# Fitting a minibinder to a DUF86 protein

The binder covers a largely helical surface of a DUF86 domain-containing protein from Bacteroidota, where nonpolar side chains lie among charged ones. Every structure and binding outcome here comes from computation, and none from experiment.

Target sequence: MQDRLGDNVRLHHIADAINEIENYIQDVDFDHFVKNSMMFNASLRQLEIIGEASNRLSEMILNDNSSIPWARIIGLRNLVIHEYFGIDDFTIWDVIKINLPDLKIKILDLLEEID

Starting binder, 91 residues: MVEELEKFLEELKKLEKIAKEKGESSDAVEAAISIVEHILEEGPEGAEEYLEEIKEDLKKQIKFAYEEEKEQYKELYKLVEELIEFVKKNQ

This is the structural model for those sequences.
């Protein structure tokens, strides 16, 4: 019961963070993304939230959904450190454009199962 | 202190190269590299906290990584543990 409630909150945080990034970058290309420091840094903050929330999910959720690349998702908050010291901005963009849409679908499906 | 940090950096860069050659995630090793480079330039102040966060994340990453990625995370975990002990001793 307690783990299920906490997992629900954390899964909602992940979905909300993905939605925030999608709203930030609506109709935005890579060049505009990297030149808009507010959009870029807000997106990084949301990626950090996704990683932090995923790290706090119960082992039951993580084990039962092992097709989701949890290790890579948990590592998303390391992108903040990487960006600060001169990271490849394309890597961040690639995560947002390619990986997050699939993750969103899986998170929403999982939320429907536990709600 | 510099000589030892440069050895850590060399080992971390070897892991980074292997991960990139395999198309595997290198985010955690790149973060560790950035911290070591920061220590070399600015000193160890504040580095322990970030390294502990990387180590705690690595515990979970090892457990839930795809099988083919686990050894890379485990090798990085060992290096990060050693680096934390080094930083504690030289603060």
């Amino acid at each position: 019961m307690q783990d299920r409630l906490g997992d629900n909150v954390r899964l909602h945080h992940i979905a909300d963070a993905i939605n925030e990034i999608e709203n930030y970058i609506q109709d935005v290309d890579f060049d505009h993304f990297v030149k808009n420091s507010m959009m870029f840094n807000a997106s990084l903050r949301q990626l950090e939230i996704i990683g932090e929330a995923s790290n706090r999910l119960s082992e039951m959720i993580l084990n039962d959904n092992s097709s989701i690349p949890w290790a890579r998702i948990i590592g998303l908050r390391n992108l903040v450190i990487h960006e600060y010291f001169g990271i490849d901005d394309f890597t961040i963009w690639d995560v947002i454009k390619i990986n997050l849409p699939d993750l969103k679908i899986k998170i929403l499906d999982l939320l429907e199962e536990i709600d | 202190m510099v000589e030892e940090l440069e050895k850590f950096l060399e080992e971390l860069k070897k892991l980074e190269k292997i991960a990139k050659e395999k198309g595997e995630s290198s985010d955690a090793v790149e973060a560790a590299i950035s911290i070591v480079e920061h220590i070399l330039e600015e000193g160890p102040e504040g580095a322990e906290e970030y390294l502990e966060e990387i180590k705690e994340d690595l515990k979970k990453q090892i457990k839930f990584a795809y099988e083919e990625e686990k050894e890379q995370y485990k090798e990085l975990y060992k290096l990060v543990e050693e680096l934390i002990e080094f930083v504690k001793k030289n603060q």

Each trial makes a change to the reference, meaning the best design so far, which is initially the starting binder.

## The binder's third helix and the loop after it

Q: Does Y66E weaken the predicted interaction with the target?

A: Yes, it weakens the predicted interaction and is dropped. The binder's loop residue Tyr66 hydrogen-bonds to the backbone of target Ser67 and rests against target Pro69 and Arg72. Glutamate only grazes target Ser66. A new hydrogen bond from the backbone of binder Gly23 to target Arg72 apparently cannot make up for the missing ring.

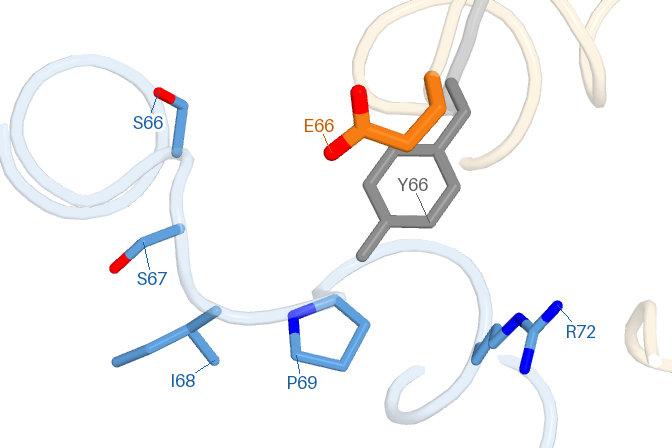
Y66E, with the old side chain gray, the new one orange, and target residues including Ser67, Pro69 and Arg72 blue. In every panel, a dashed line is a polar contact in that particular model; the discussion ignores those that don't recur across predictions.

Q: If the binder carried Q61E, would its modelled binding get stronger?

A: No, it is predicted to weaken instead, so Gln61 stays. From the binder's third helix, this glutamine touches target Ala71 and Ile74 and hydrogen-bonds to the Ala71 backbone. Glutamate still touches Ala71, but leaves Ile74 and bonds to the backbone of target Gly75 instead. The site may prefer a neutral amide, which can donate a hydrogen bond as a carboxylate cannot.

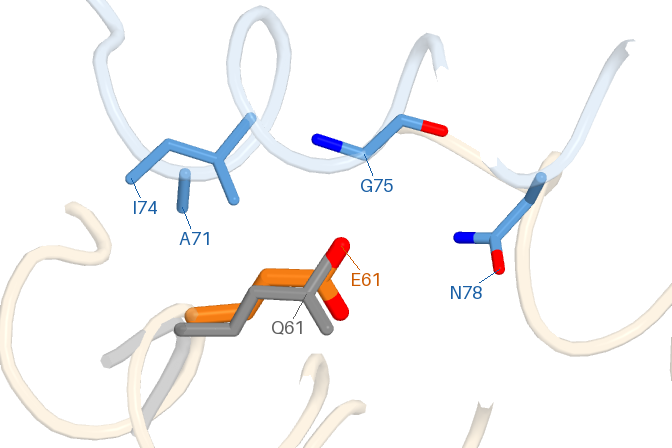
Q61E beside target Ala71, Ile74 and Gly75.

## Along the target from Arg77 to Phe85

Q: Does the H38Y variant gain or lose predicted affinity compared with the reference?

A: Neither; predicted affinity is conserved, and His38 remains in the binder's second helix. Both histidine and tyrosine lie against target Phe85, so the larger ring seems to add little.

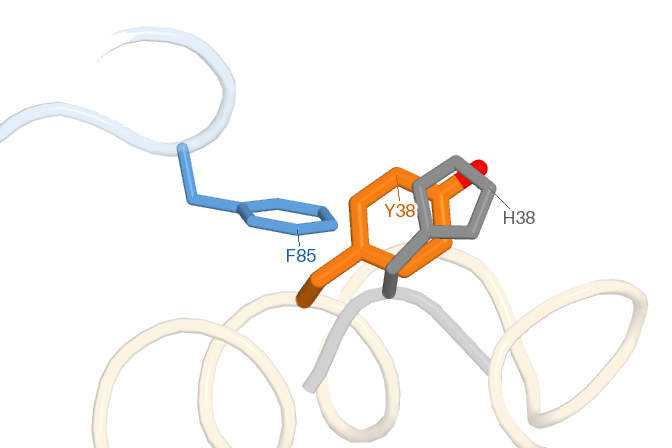
H38Y beside target Phe85.

Q: Could you tell me whether D57L loses or gains predicted affinity relative to the reference?

A: It gains predicted affinity and becomes the reference. Asp57, in the binder's third helix, touches target Ile74 and forms a salt bridge with target Arg77. Leucine keeps only a packing contact with Arg77, while binder Asp27 picks up contacts with target Gly75 and Asn78, including a hydrogen bond to the latter. Leucine may suit the hydrocarbon stem of arginine, though the gain could also come from Asp27.

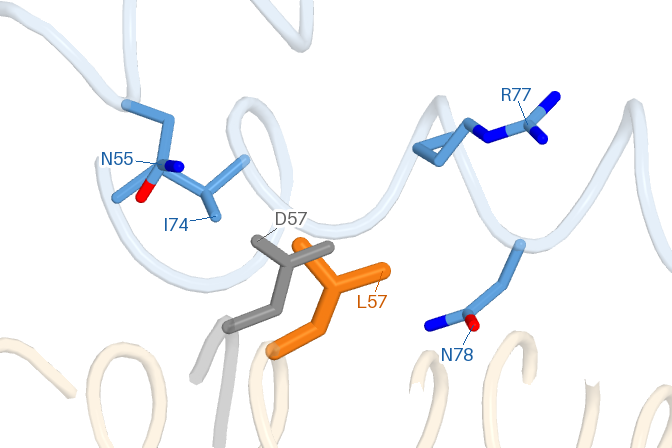
D57L among target Ile74, Arg77 and Asn78.

Q: What happens to predicted binding if we go with H38Y now that binder Leu57 is in place?

A: Predicted binding is roughly unchanged, and the reference stands. Either ring again meets target Phe85, with no new partner for tyrosine.

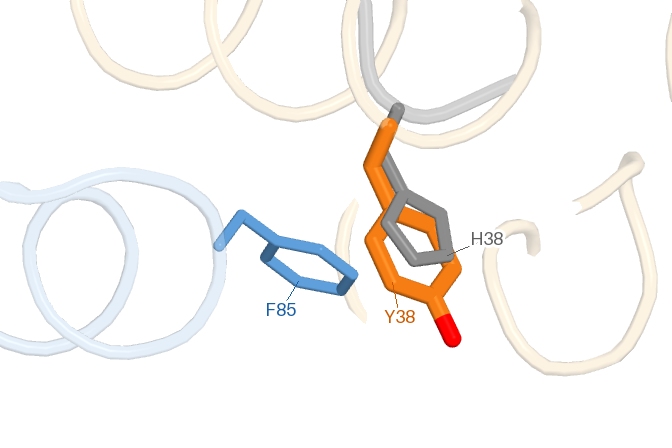
H38Y with target Phe85.

Q: Does E30I weaken the modelled interaction?

A: No, the modelled interaction tightens, and E30I joins D57L in the reference. Glu30, in the binder's second helix, leans on target His82, whereas isoleucine has no lasting partner. Binder Leu57 gains contact with target Ile74. However, binder Asp27 stops packing against target Asn78, and binder Glu53 loses its salt bridge to target Arg77 and its contact with target Ile81. These contacts do not readily explain the gain.

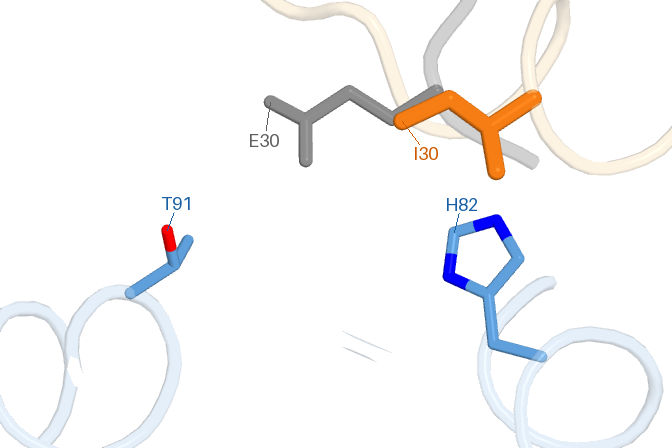
E30I with target His82 and Thr91.

## Around the target's Pro69 and Ala71

Q: If the binder carried Y73S, would its predicted binding get stronger?

A: No, it is predicted to become far weaker, and the change is discarded. Tyr73, in the binder's fourth helix, covers target Ala71. Serine makes no stable contact, and binder Leu57 also parts from target Ile74. A broad ring can bury alanine's methyl group, which serine is probably too short to reach.

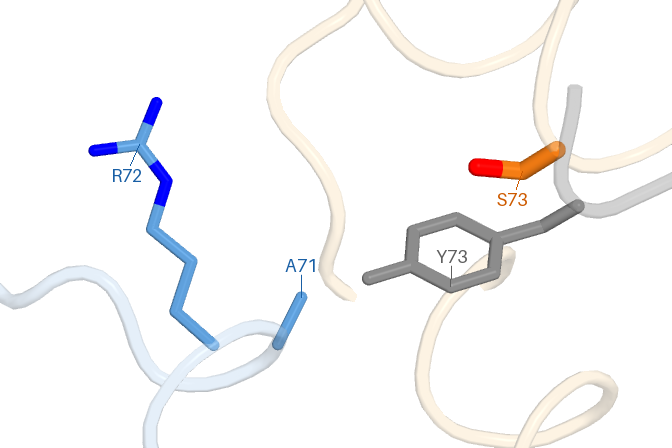
Y73S near target Ala71 and Arg72.

Q: Does the Y66S variant gain or lose computed affinity against the reference?

A: It loses computed affinity, so binder Tyr66 is retained. Tyrosine lies along target Ser67 and Pro69 and bonds to the Ser67 backbone, while serine holds on to neither residue. Binder Glu69 gains packing against target Arg72, but a hydroxyl on a short side chain appears to be a poor substitute for tyrosine.

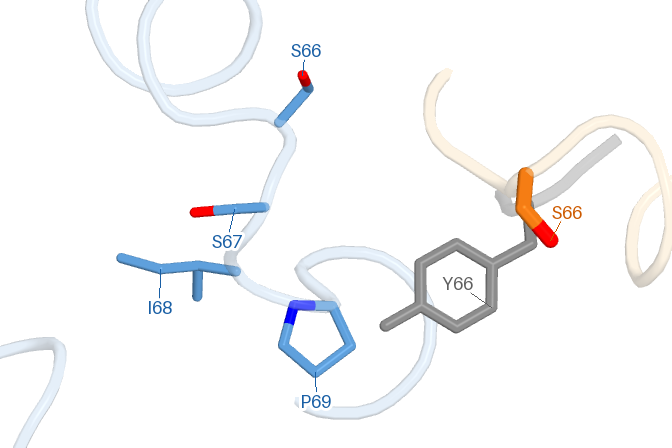
Y66S beside the target loop from Ser66 to Pro69.

Q: Would you tell me whether F64T loses or gains predicted affinity?

A: It loses predicted affinity and is set aside. Phe64, in the binder's third helix, sits against target Glu59 and Leu62. Threonine keeps Leu62, trades Glu59 for target Trp70 and hydrogen-bonds to the backbone of target Ala71, while binder Leu57 loses target Ile74. The large nonpolar ring is probably worth more than the added bond.

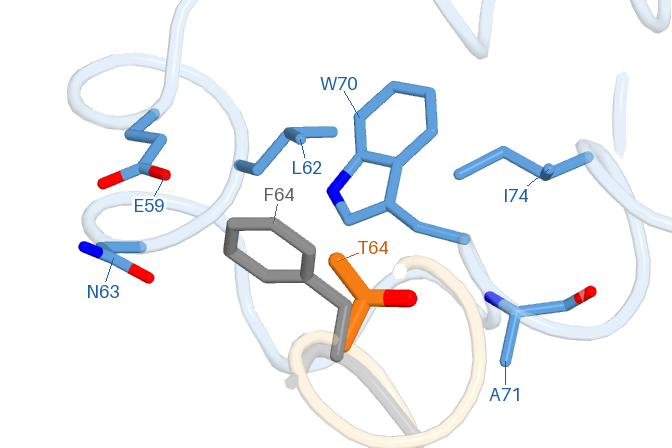
F64T among target Glu59, Leu62, Trp70 and Ala71.

## The target's loops and the helix between them

Q: What happens to modelled binding with S34N?

A: Modelled binding hardly moves, so Ser34 stays in the binder's second helix. Serine only brushes target Ile81 and Phe85. Asparagine settles against Phe85 and bonds to the backbone of target Gly86, but the cost of taking its amide out of water may offset those contacts.

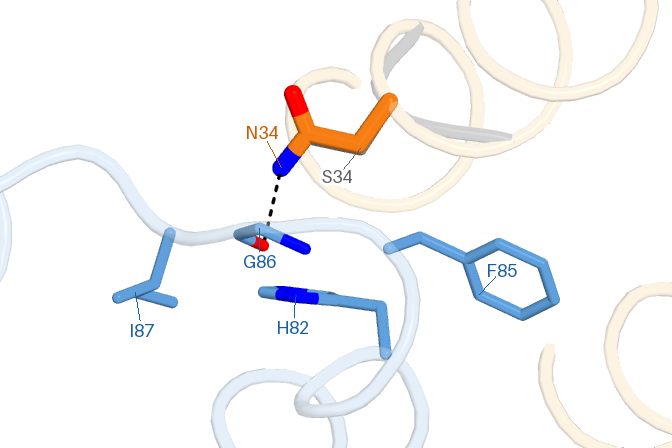
S34N near target Phe85 and Gly86, with the old binder laid onto the new pose.

Q: Does E24F weaken the predicted interaction?

A: No, the predicted interaction is essentially unaffected, and the change is not kept. The binder's loop residue Glu24 makes only glancing contact with target Arg72, and phenylalanine finds no consistent partner. Added nonpolar bulk presumably needs a surface to rest on.

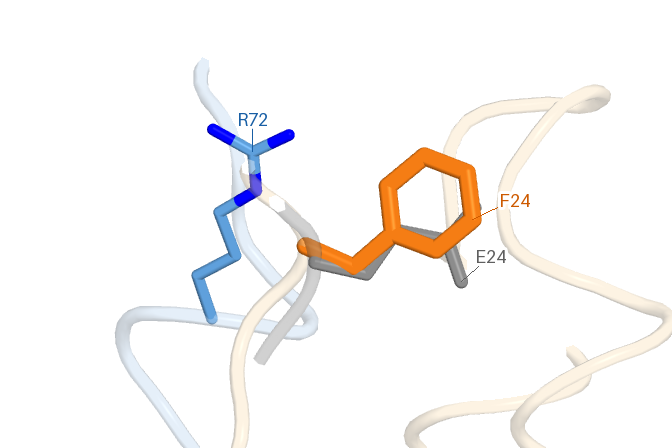
E24F near target Arg72.

Q: If the binder carried Y73I, would its computed binding get stronger?

A: No, computed binding would weaken greatly, so binder Tyr73 stays. Isoleucine loses the contact with target Ala71, and binder Asp27 loses its hydrogen bond to target Asn78. Since both serine and isoleucine fare badly, the position seems to need tyrosine's reach or flat shape, beyond simple hydrophobicity.

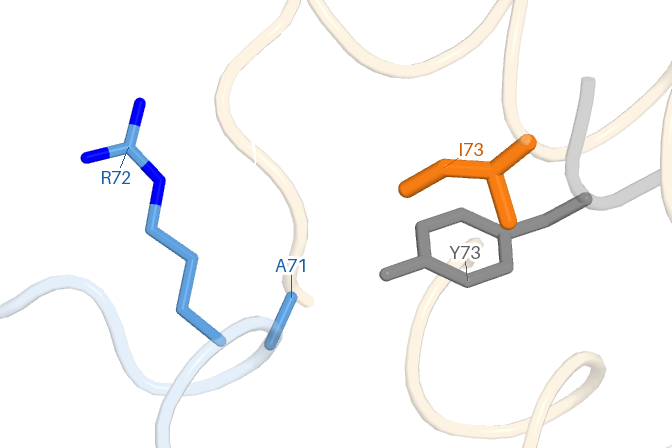
Y73I near target Ala71 and Arg72.

Q: Does Y66F gain or lose predicted affinity compared with the reference?

A: Neither; predicted affinity is conserved, and the reference keeps Tyr66. Phenylalanine gives up the backbone hydrogen bond but lies along target Ser67, Ile68 and Pro69, while binder Leu57 slips from target Ile74. Taken with the glutamate and serine results, this suggests that the ring matters more than the hydroxyl.

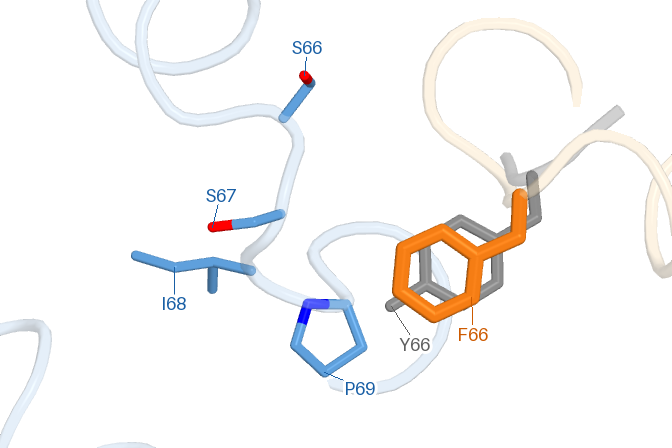
Y66F beside target Ser67, Ile68 and Pro69.

## The binder's first and second helices

Q: Could you say whether H38Y loses or gains modelled affinity in the reference carrying D57L and E30I?

A: Neither gain nor loss is predicted, and binder His38 stays. Tyrosine once more takes over histidine's contact with target Phe85, so the rings look interchangeable here.

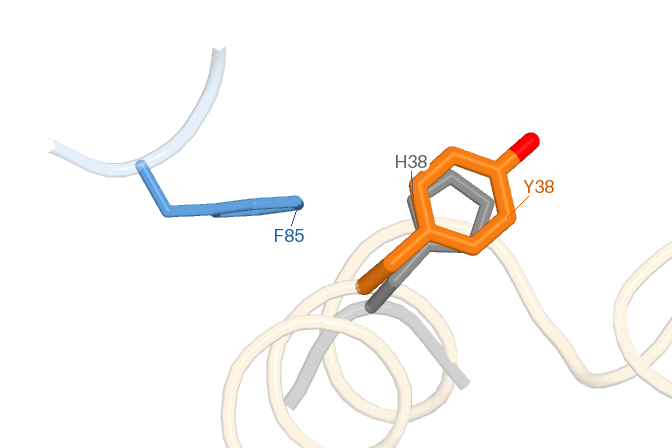
H38Y next to target Phe85.

Q: What happens to predicted binding if we go with D27I?

A: Predicted binding improves, and the change enters the reference. Asp27, in the binder's second helix, touches target Gly75 and hydrogen-bonds to target Asn78. Isoleucine instead nestles against target Asn78 and Leu79, the latter plausibly a better partner for a nonpolar side chain than for a charge. Binder Ile30 also reaches target Thr91, and binder Glu24 forms a salt bridge as it closes on target Arg72. Either may contribute.

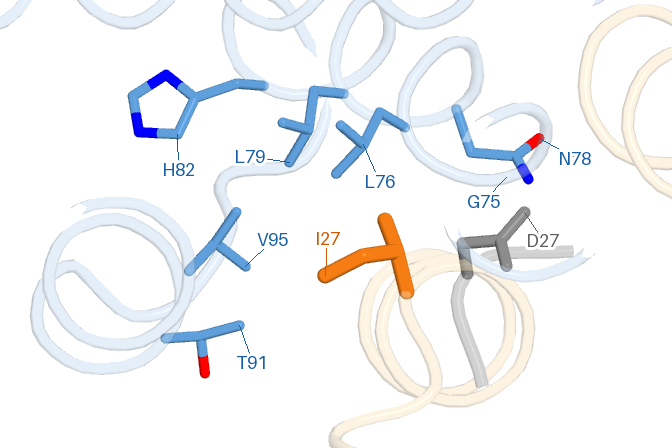
D27I among target Gly75, Asn78, Leu79 and Thr91.

Q: Does K22H weaken the computed interaction?

A: No, the computed interaction is about the same, and the reference stands. Neither lysine nor histidine at this site in the binder's first helix stays in contact with the target. Binder Leu57 newly touches target Asn55, to no evident benefit.

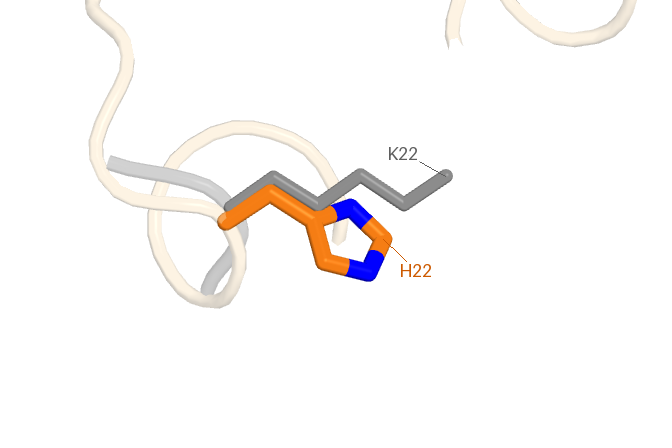
K22H, with no target residue close enough to be drawn.

## The interface as a whole

The best design carries D57L, E30I and D27I. It is predicted to bind far better than the starting binder, and its interface is modelled with confidence.

Final binder: MVEELEKFLEELKKLEKIAKEKGESSIAVIAAISIVEHILEEGPEGAEEYLEEIKELLKKQIKFAYEEEKEQYKELYKLVEELIEFVKKNQ

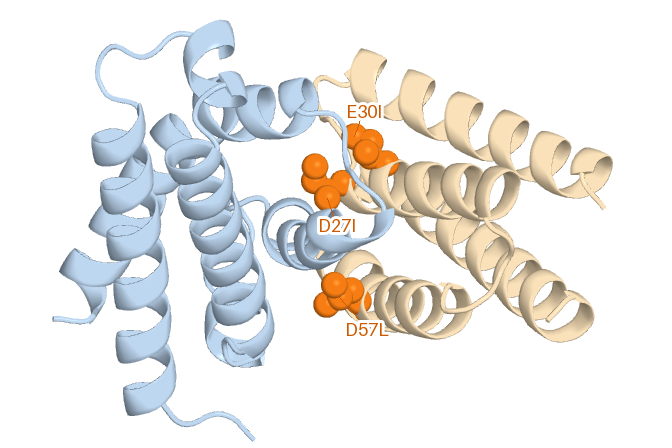
The final complex, with the target pale blue, the binder pale orange and the side chains that differ from the start as orange spheres.

The predictions favor aromatic rings facing the target's stretch from Glu59 to Ala71. Binder Tyr73, over target Ala71, is the most sensitive position tested. Binder Phe64 covers target Glu59 and Leu62, and either tyrosine or phenylalanine serves at binder position 66, beside target Pro69. Nearby, binder position 61 does better with neutral glutamine than with glutamate.

They also favor branched nonpolar side chains over the starting acids at binder positions 27, 30 and 57. Ile27 meets target Asn78 and Leu79, Ile30 meets target Thr91, and Leu57 meets target Arg77. The changes tried at binder positions 22, 24, 34 and 38 make little predicted difference. What the predictions discourage is a negative charge at binder position 61 or the loss of a ring at 64, 66 or 73, even when a new hydrogen bond comes in exchange.